Designing a minibinder against Cmr5

Cmr5, a CRISPR type III-B protein from Thermofilum pendens, poses a mixed chemical problem. The site considered here is mostly helical, with nonpolar side chains lying beside charges of both signs, so a binder must cover greasy surface while accommodating the polar groups around it.

Target sequence: MSGLPEPFEEALRVCTAVRDLCGGAEGCGESFQRRVEDFPGLVSAAGLVPALAFYLSKVEDYGVLRDFYSLFSSGSLPRDARREKMLEDLREEGLGYASALAAILAYAARQAPAGCSLKLDGDAARGVAEFLDCIRRGGGELVVLATLEPFVVELGKLARALLGR

Starting 86-residue binder: NKEKIKALLLIGELAFEFMKEILLNKDPDIDLDKIEKQLKESLKKLEEKMKKYMSEEEASKEVKDVERALKRLIEKAKKKKEKEKQ

Backbone model:
């Protein structure tokens, strides 16, 4: 079993990847920042799975979700045309759900019970839905939440420092 | 504000239940038109409930966003099912 990345260091790596993708452009990354800062409140009100499902329901392009997941989990970036769609998610005011959800899922998947895996290489929406169903049924929701929460807190702080004004 | 967040999470729960039915249901005879009708009815009821906690504009936007996303999943599932029948 691979070790869990330290929350601060992993949040820094994720936010740095977003800033590098943005190239320092003003306003790029603010939508991601807003979504990661808002997420703990949603979890506090109703729990991890409902909060993740809400964000999934707001994702408009599941290919963008997969592209961000690849970036955050392996450092891979797609070709230029796909990057423009990623940048749209990072800068458009009502967006940011695909990038935020991908960052959260990349960390959460490392803590999932052995029988629950996140598989995005085919139908990303199905892969996330299967993962959420598995952790809810398997009783792993609280364990995933407990390890995820420090990461999301650091993510919000670092997103503000590196991506916001 | 706490009540508004709870209302938004009702959308998340509803969306999750429909996503499971659309994406994870293995029944080859699934009636996707019926599911789409049930989705519209459920979202309309939820929109009215949400108006107790937020503006009509906010409630309508949240419901429309989710409806659009789930309709795309339904249409994709319909196309996949048609290909498998040919």
């Amino acid at each position: 079993m691979s070790g869990l990345p330290e929350p601060f260091e992993e949040a820094l790596r994720v936010c740095t990847a977003v800033r590098d993708l943005c190239g320092g452009a003003e306003g790029c990354g603010e939508s991601f920042q807003r979504r990661v800062e808002d997420f703990p409140g949603l979890v506090s009100a109703a729990g991890l799975v409902p909060a993740l499902a809400f964000y999934l329901s707001k994702v408009e392009d599941y290919g963008v979700l997969r592209d961000f997941y690849s970036l955050f989990s392996s450092g891979s970036l797609p070709r230029d045309a796909r990057r423009e769609k990623m940048l749209e998610d990072l800068r458009e005011e009502g967006l940011g759900y695909a990038s935020a959800l991908a960052a959260i899922l990349a960390y959460a998947a490392r803590q999932a019970p052995a029988g629950c895996s996140l598989k995005l290489d085919g139908d990303a929406a199905r892969g996330v839905a299967e993962f959420l169903d598995c952790i809810r049924r398997g009783g792993g929701e609280l364990v995933v939440l407990a390890t995820l929460e420090p990461f999301v807190v650091e993510l919000g702080k670092l997103a503000r420092a590196l991506l916001g004004r | 504000n706490k009540e508004k967040i709870k209302a938004l999470l009702l959308i998340g729960e509803l969306a999750f239940e429909f996503m499971k039915e659309i994406l994870l249901n293995k029944d080859p005879d699934i009636d996707l038109d019926k599911i789409e009708k049930q989705l519209k009815e459920s979202l309309k009821k939820l929109e009215e409930k949400m108006k107790k906690y937020m503006s009509e504009e906010e409630a309508s936007k949240e419901v429309k966003d989710v409806e659009r996303a789930l309709k795309r999943l339904i249409e994709k599932a319909k196309k996949k099912k048609e290909k498998e029948k040919q």

All structures and binding effects here are computed predictions, not measurements. Each candidate is built on, and compared with, the best design so far. Residues belong to the binder unless marked as the target's.

Binding with L23A is predicted to worsen sharply. In helix 1, L23 rests against target A125 and R126 and makes a backbone hydrogen bond to the latter. Alanine removes most of that side chain, which may explain why no reliable complex emerges.

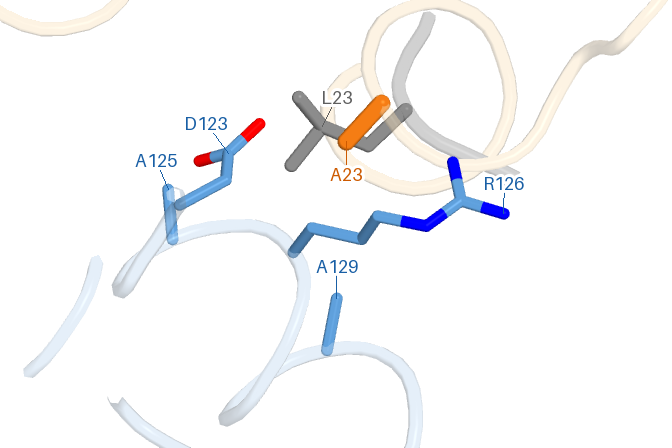
L23A near target A125 and R126, with the old side chain gray, the new one orange and target residues blue. Throughout, dashed lines are the polar contacts of just the one model drawn; a bond that most other predictions lack is treated as absent in the text.

L24K, one residue along, greatly weakens predicted binding. The leucine lies against target A129 and E130, whereas lysine finds no lasting partner despite the nearby acid. Lost nonpolar contact is a likely cause, and K20 also ends up near the like charge of target R136.

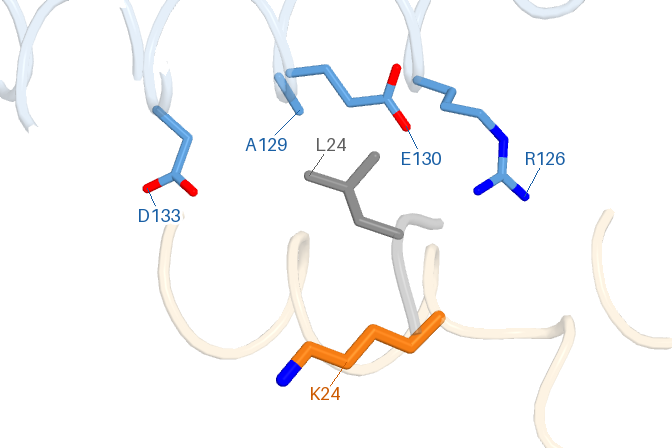
L24K beside target A129, E130 and D133.

If L23A and V66T are introduced together, binding is expected to improve greatly. A23 keeps its contact and backbone hydrogen bond with target R126. In helix 3, V66 touched target S57, while the similarly sized threonine brings a hydroxyl and hydrogen-bonds to target K58. L9, A15 and L24 also gain contacts, though a few others disappear. Since L23A alone fares badly, V66T appears to make the difference, at least alongside A23. This candidate becomes the best design so far.

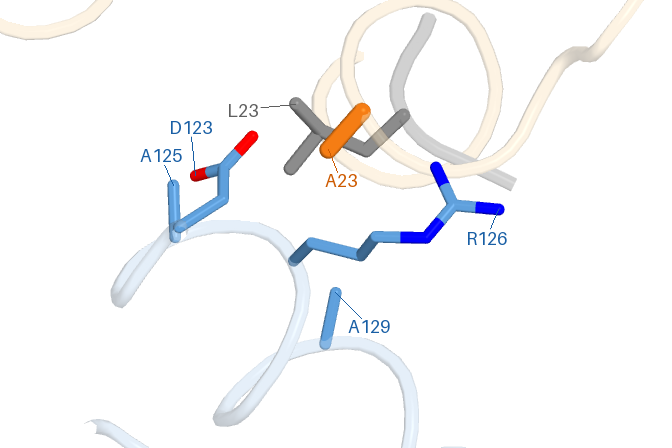
L23A, one mutation of the pair, beside target A125 and R126.

Scoring L8V suggests much poorer binding. Both residues touch target F54 from helix 1, so the contacts do not explain the drop. Valine is shorter and less favorable in a helix, and either property could matter.

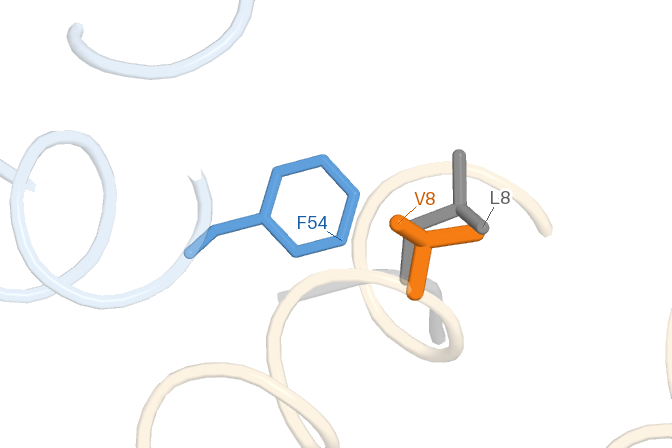
L8V beside target F54.

Predicted binding with K26Q holds about level. This loop lysine sits near the positive target R126, and glutamine removes the like charge while only grazing that arginine. The repulsion apparently costs little, and K26 stays.

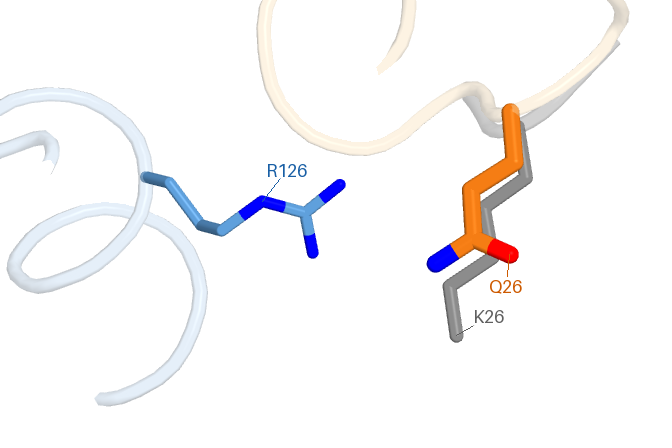
K26Q beside target R126.

The charge reversal E13K in helix 1 severely weakens modelled binding. E13 touches target P50 and forms a salt bridge with target R136. Lysine would put positive against positive, a plausible reason that the binder no longer settles into a dependable position.

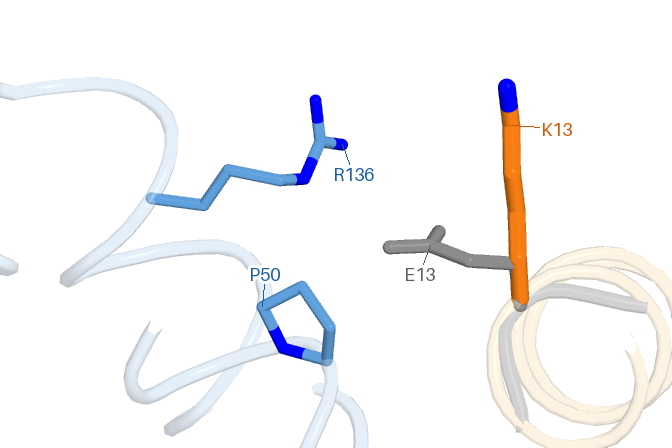
E13K beside target P50 and R136.

If A23W and K26Y are introduced, binding is expected to fall steeply. Both positions lie by target R126, and with two aromatic rings there the bound arrangement becomes uncertain. Crowding may disturb the backbone hydrogen bond at position 23, but neither mutation can be singled out.

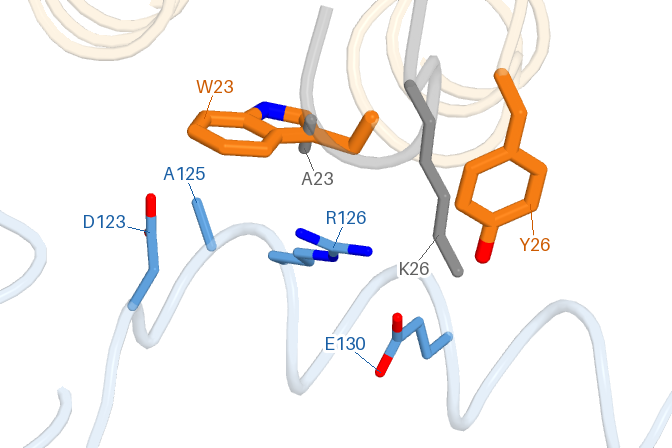
A23W and K26Y near target D123, A125, R126 and E130.

Scoring G12M with K26Q suggests far poorer binding, with no convincing complex. K26Q alone is neutral, which points to G12M. G12 in helix 1 only skims target A53, F54 and S57, yet what looks like room to fill may be too tight for methionine.

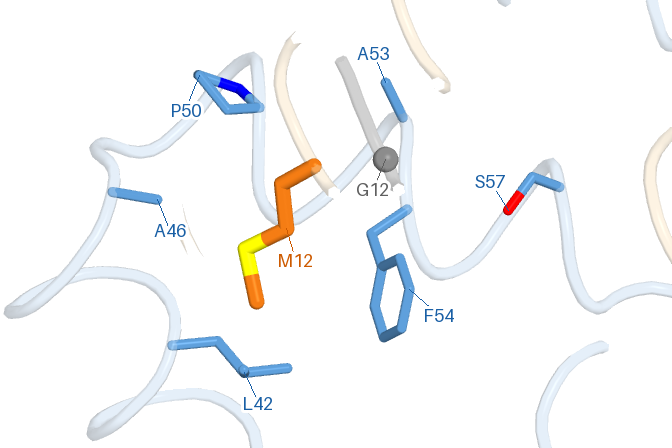
G12M among target A53, F54 and S57.

Binding with K2R and R72K is predicted to improve. K2 in helix 1 hardly reaches target S44, whereas arginine hydrogen-bonds to its backbone. In helix 3, R72 simply leans on target E60, while lysine forms a salt bridge with it. T66 also gains a hydrogen bond to target S57. Any of these polar links could contribute, and both mutations are carried forward.

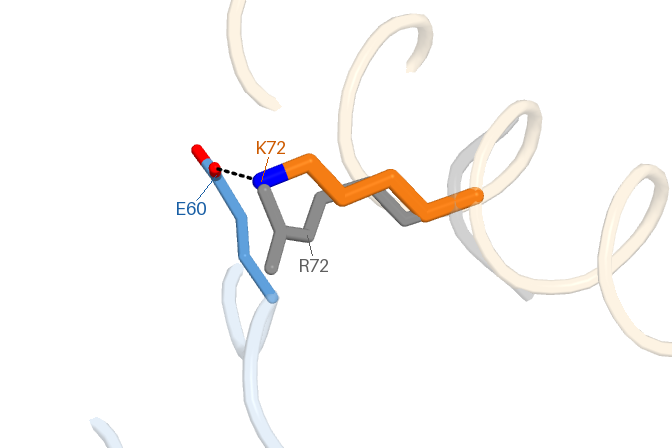
R72K beside target E60.

Combining L8V and K20M in helix 1 strongly weakens predicted binding. V8 still touches target F54. Methionine stays against target D133 but cannot keep the lysine's salt bridge to it. The bridge from E13 to target R136 and the bond from T66 to target S57 also vanish. Because L8V is damaging alone, the cost of K20M remains unclear.

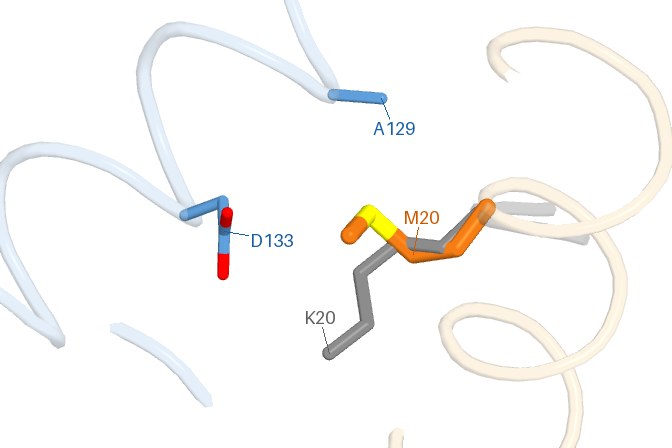
K20M beside target A129 and D133.

If I11P is introduced, binding is expected to weaken drastically. I11 lies against target F54, but the proline version cannot be placed reliably. Proline lacks the backbone hydrogen that helical bonding needs, so it probably distorts helix 1.

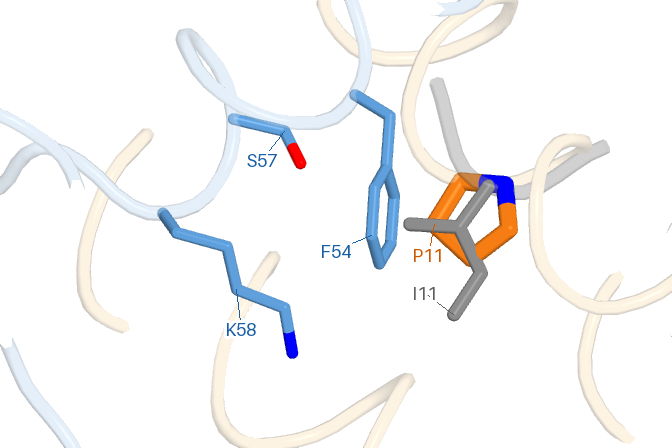
I11P near target F54, S57 and K58.

Scoring K20N with A23D suggests much poorer binding, and no trustworthy complex forms. Asparagine gives up the charge that pairs with target D133. Aspartate might seem to suit target R126, which A23 touches, but the target's D123 and E130 are also close. Together the mutations may make this stretch too negative.

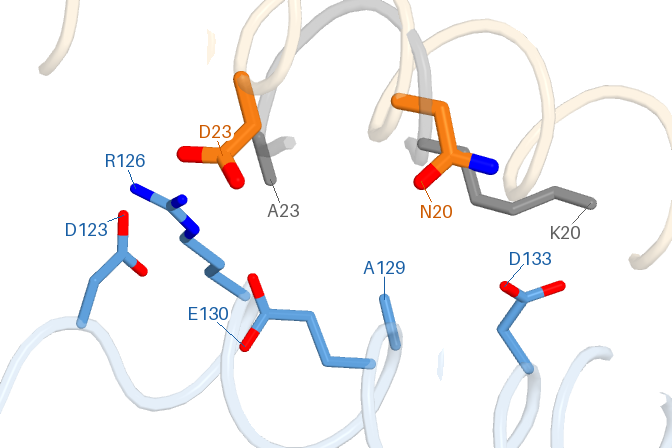
K20N and A23D near target D123, R126, E130 and D133.

Computed binding with A15L worsens greatly. A15 in helix 1 sits against target S57, and leucine leaves the binder without a well-defined placement. As at position 12, the helix may run too close to the target for a larger side chain.

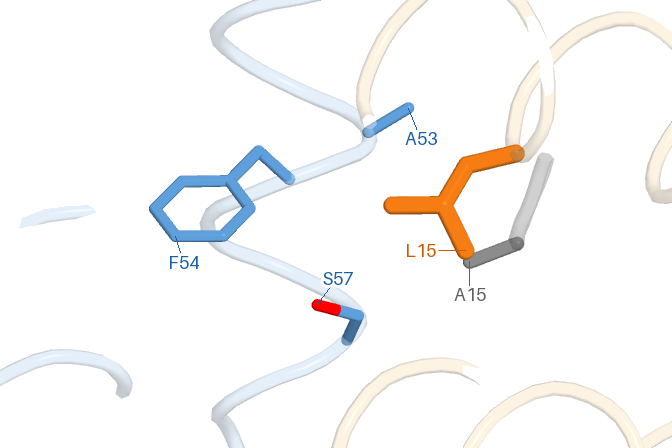
A15L beside target A53, F54 and S57.

M19I, a nonpolar swap in helix 1, strengthens predicted binding. Both residues contact target L56, and the gains appear elsewhere: A23 reaches target A125, while D65 and A69 meet target K58. The more compact isoleucine may let both helices seat more closely. The mutation joins the best design so far.

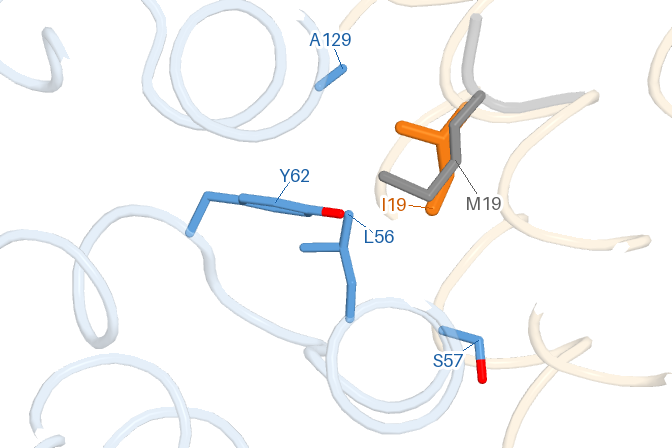
M19I near target L56, S57 and Y62.

If I11Y and E62R are introduced, binding is expected to drop sharply, with no credible bound arrangement. E62 in helix 3 holds target K58 through a salt bridge and a backbone hydrogen bond, and arginine would oppose that lysine's charge. Tyrosine adds bulk where I11 meets target F54. Either change could be responsible.

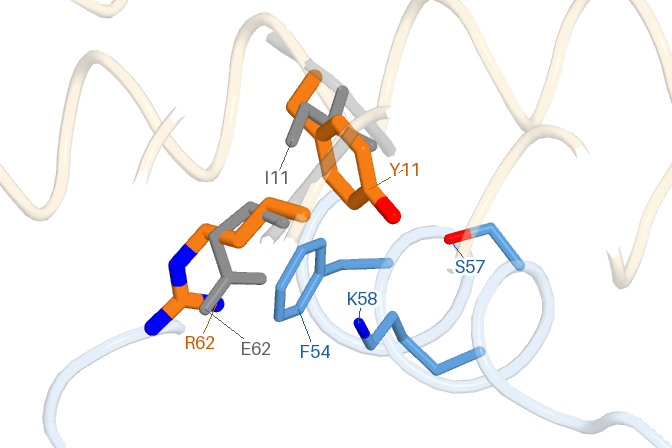
I11Y and E62R near target F54, S57 and K58.

Scoring K6F with F16M, both in helix 1, suggests poorer binding. Position 6 stays peripheral, brushing target A46 instead of A45. F16 spans target A53, A129, L132 and D133, while methionine keeps only the target's A53 and L132. Losing the broad ring is a plausible cause, though the mutations are not tested separately. Neither is kept.

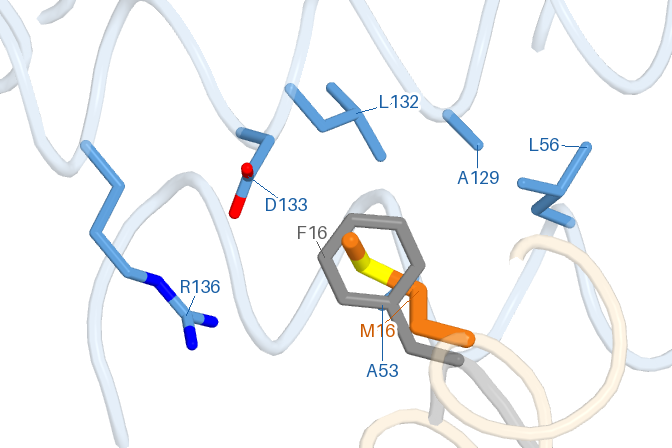
F16M among target A53, A129, L132 and D133.

The best design overall carries K2R, M19I, L23A, V66T and R72K. It has a confidently modelled interface and is predicted to bind far better than the start.

Final sequence: NREKIKALLLIGELAFEFIKEIALNKDPDIDLDKIEKQLKESLKKLEEKMKKYMSEEEASKEVKDTERALKKLIEKAKKKKEKEKQ

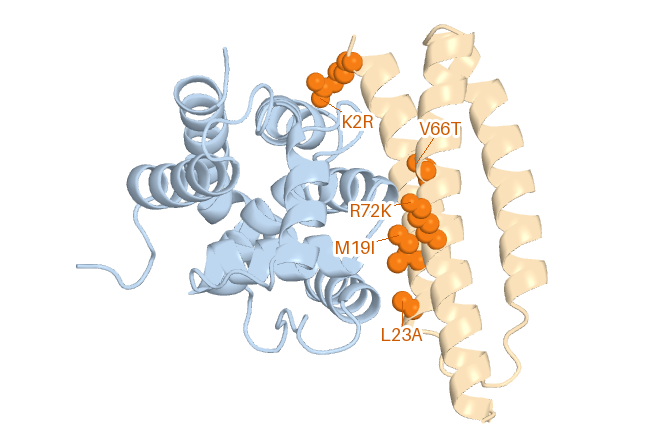
The final complex, with the target pale blue, the binder pale orange and side chains that differ from the start as orange spheres.

The predictions favor an unbroken helix 1 with a closely fitted nonpolar face: I5 and L9 on target L42 and A45, L8 and I11 on target F54, a broad ring at 16 and isoleucine at 19 against target L56. Positions 12 and 15 appear to need small residues. L24 is best left nonpolar, and alanine at 23 is favored only in company with T66.

Around that face, the predictions favor complementary polar groups. These are acids at 13 and 62 for target R136 and K58, lysines at 20 and 72 for target D133 and E60, arginine at 2 for the backbone of target S44, and threonine at 66 for target S57 and K58, although several are tested only in pairs. They argue against reversing paired charges, shortening L8, putting proline in helix 1, and adding bulk where that helix already lies close to the target.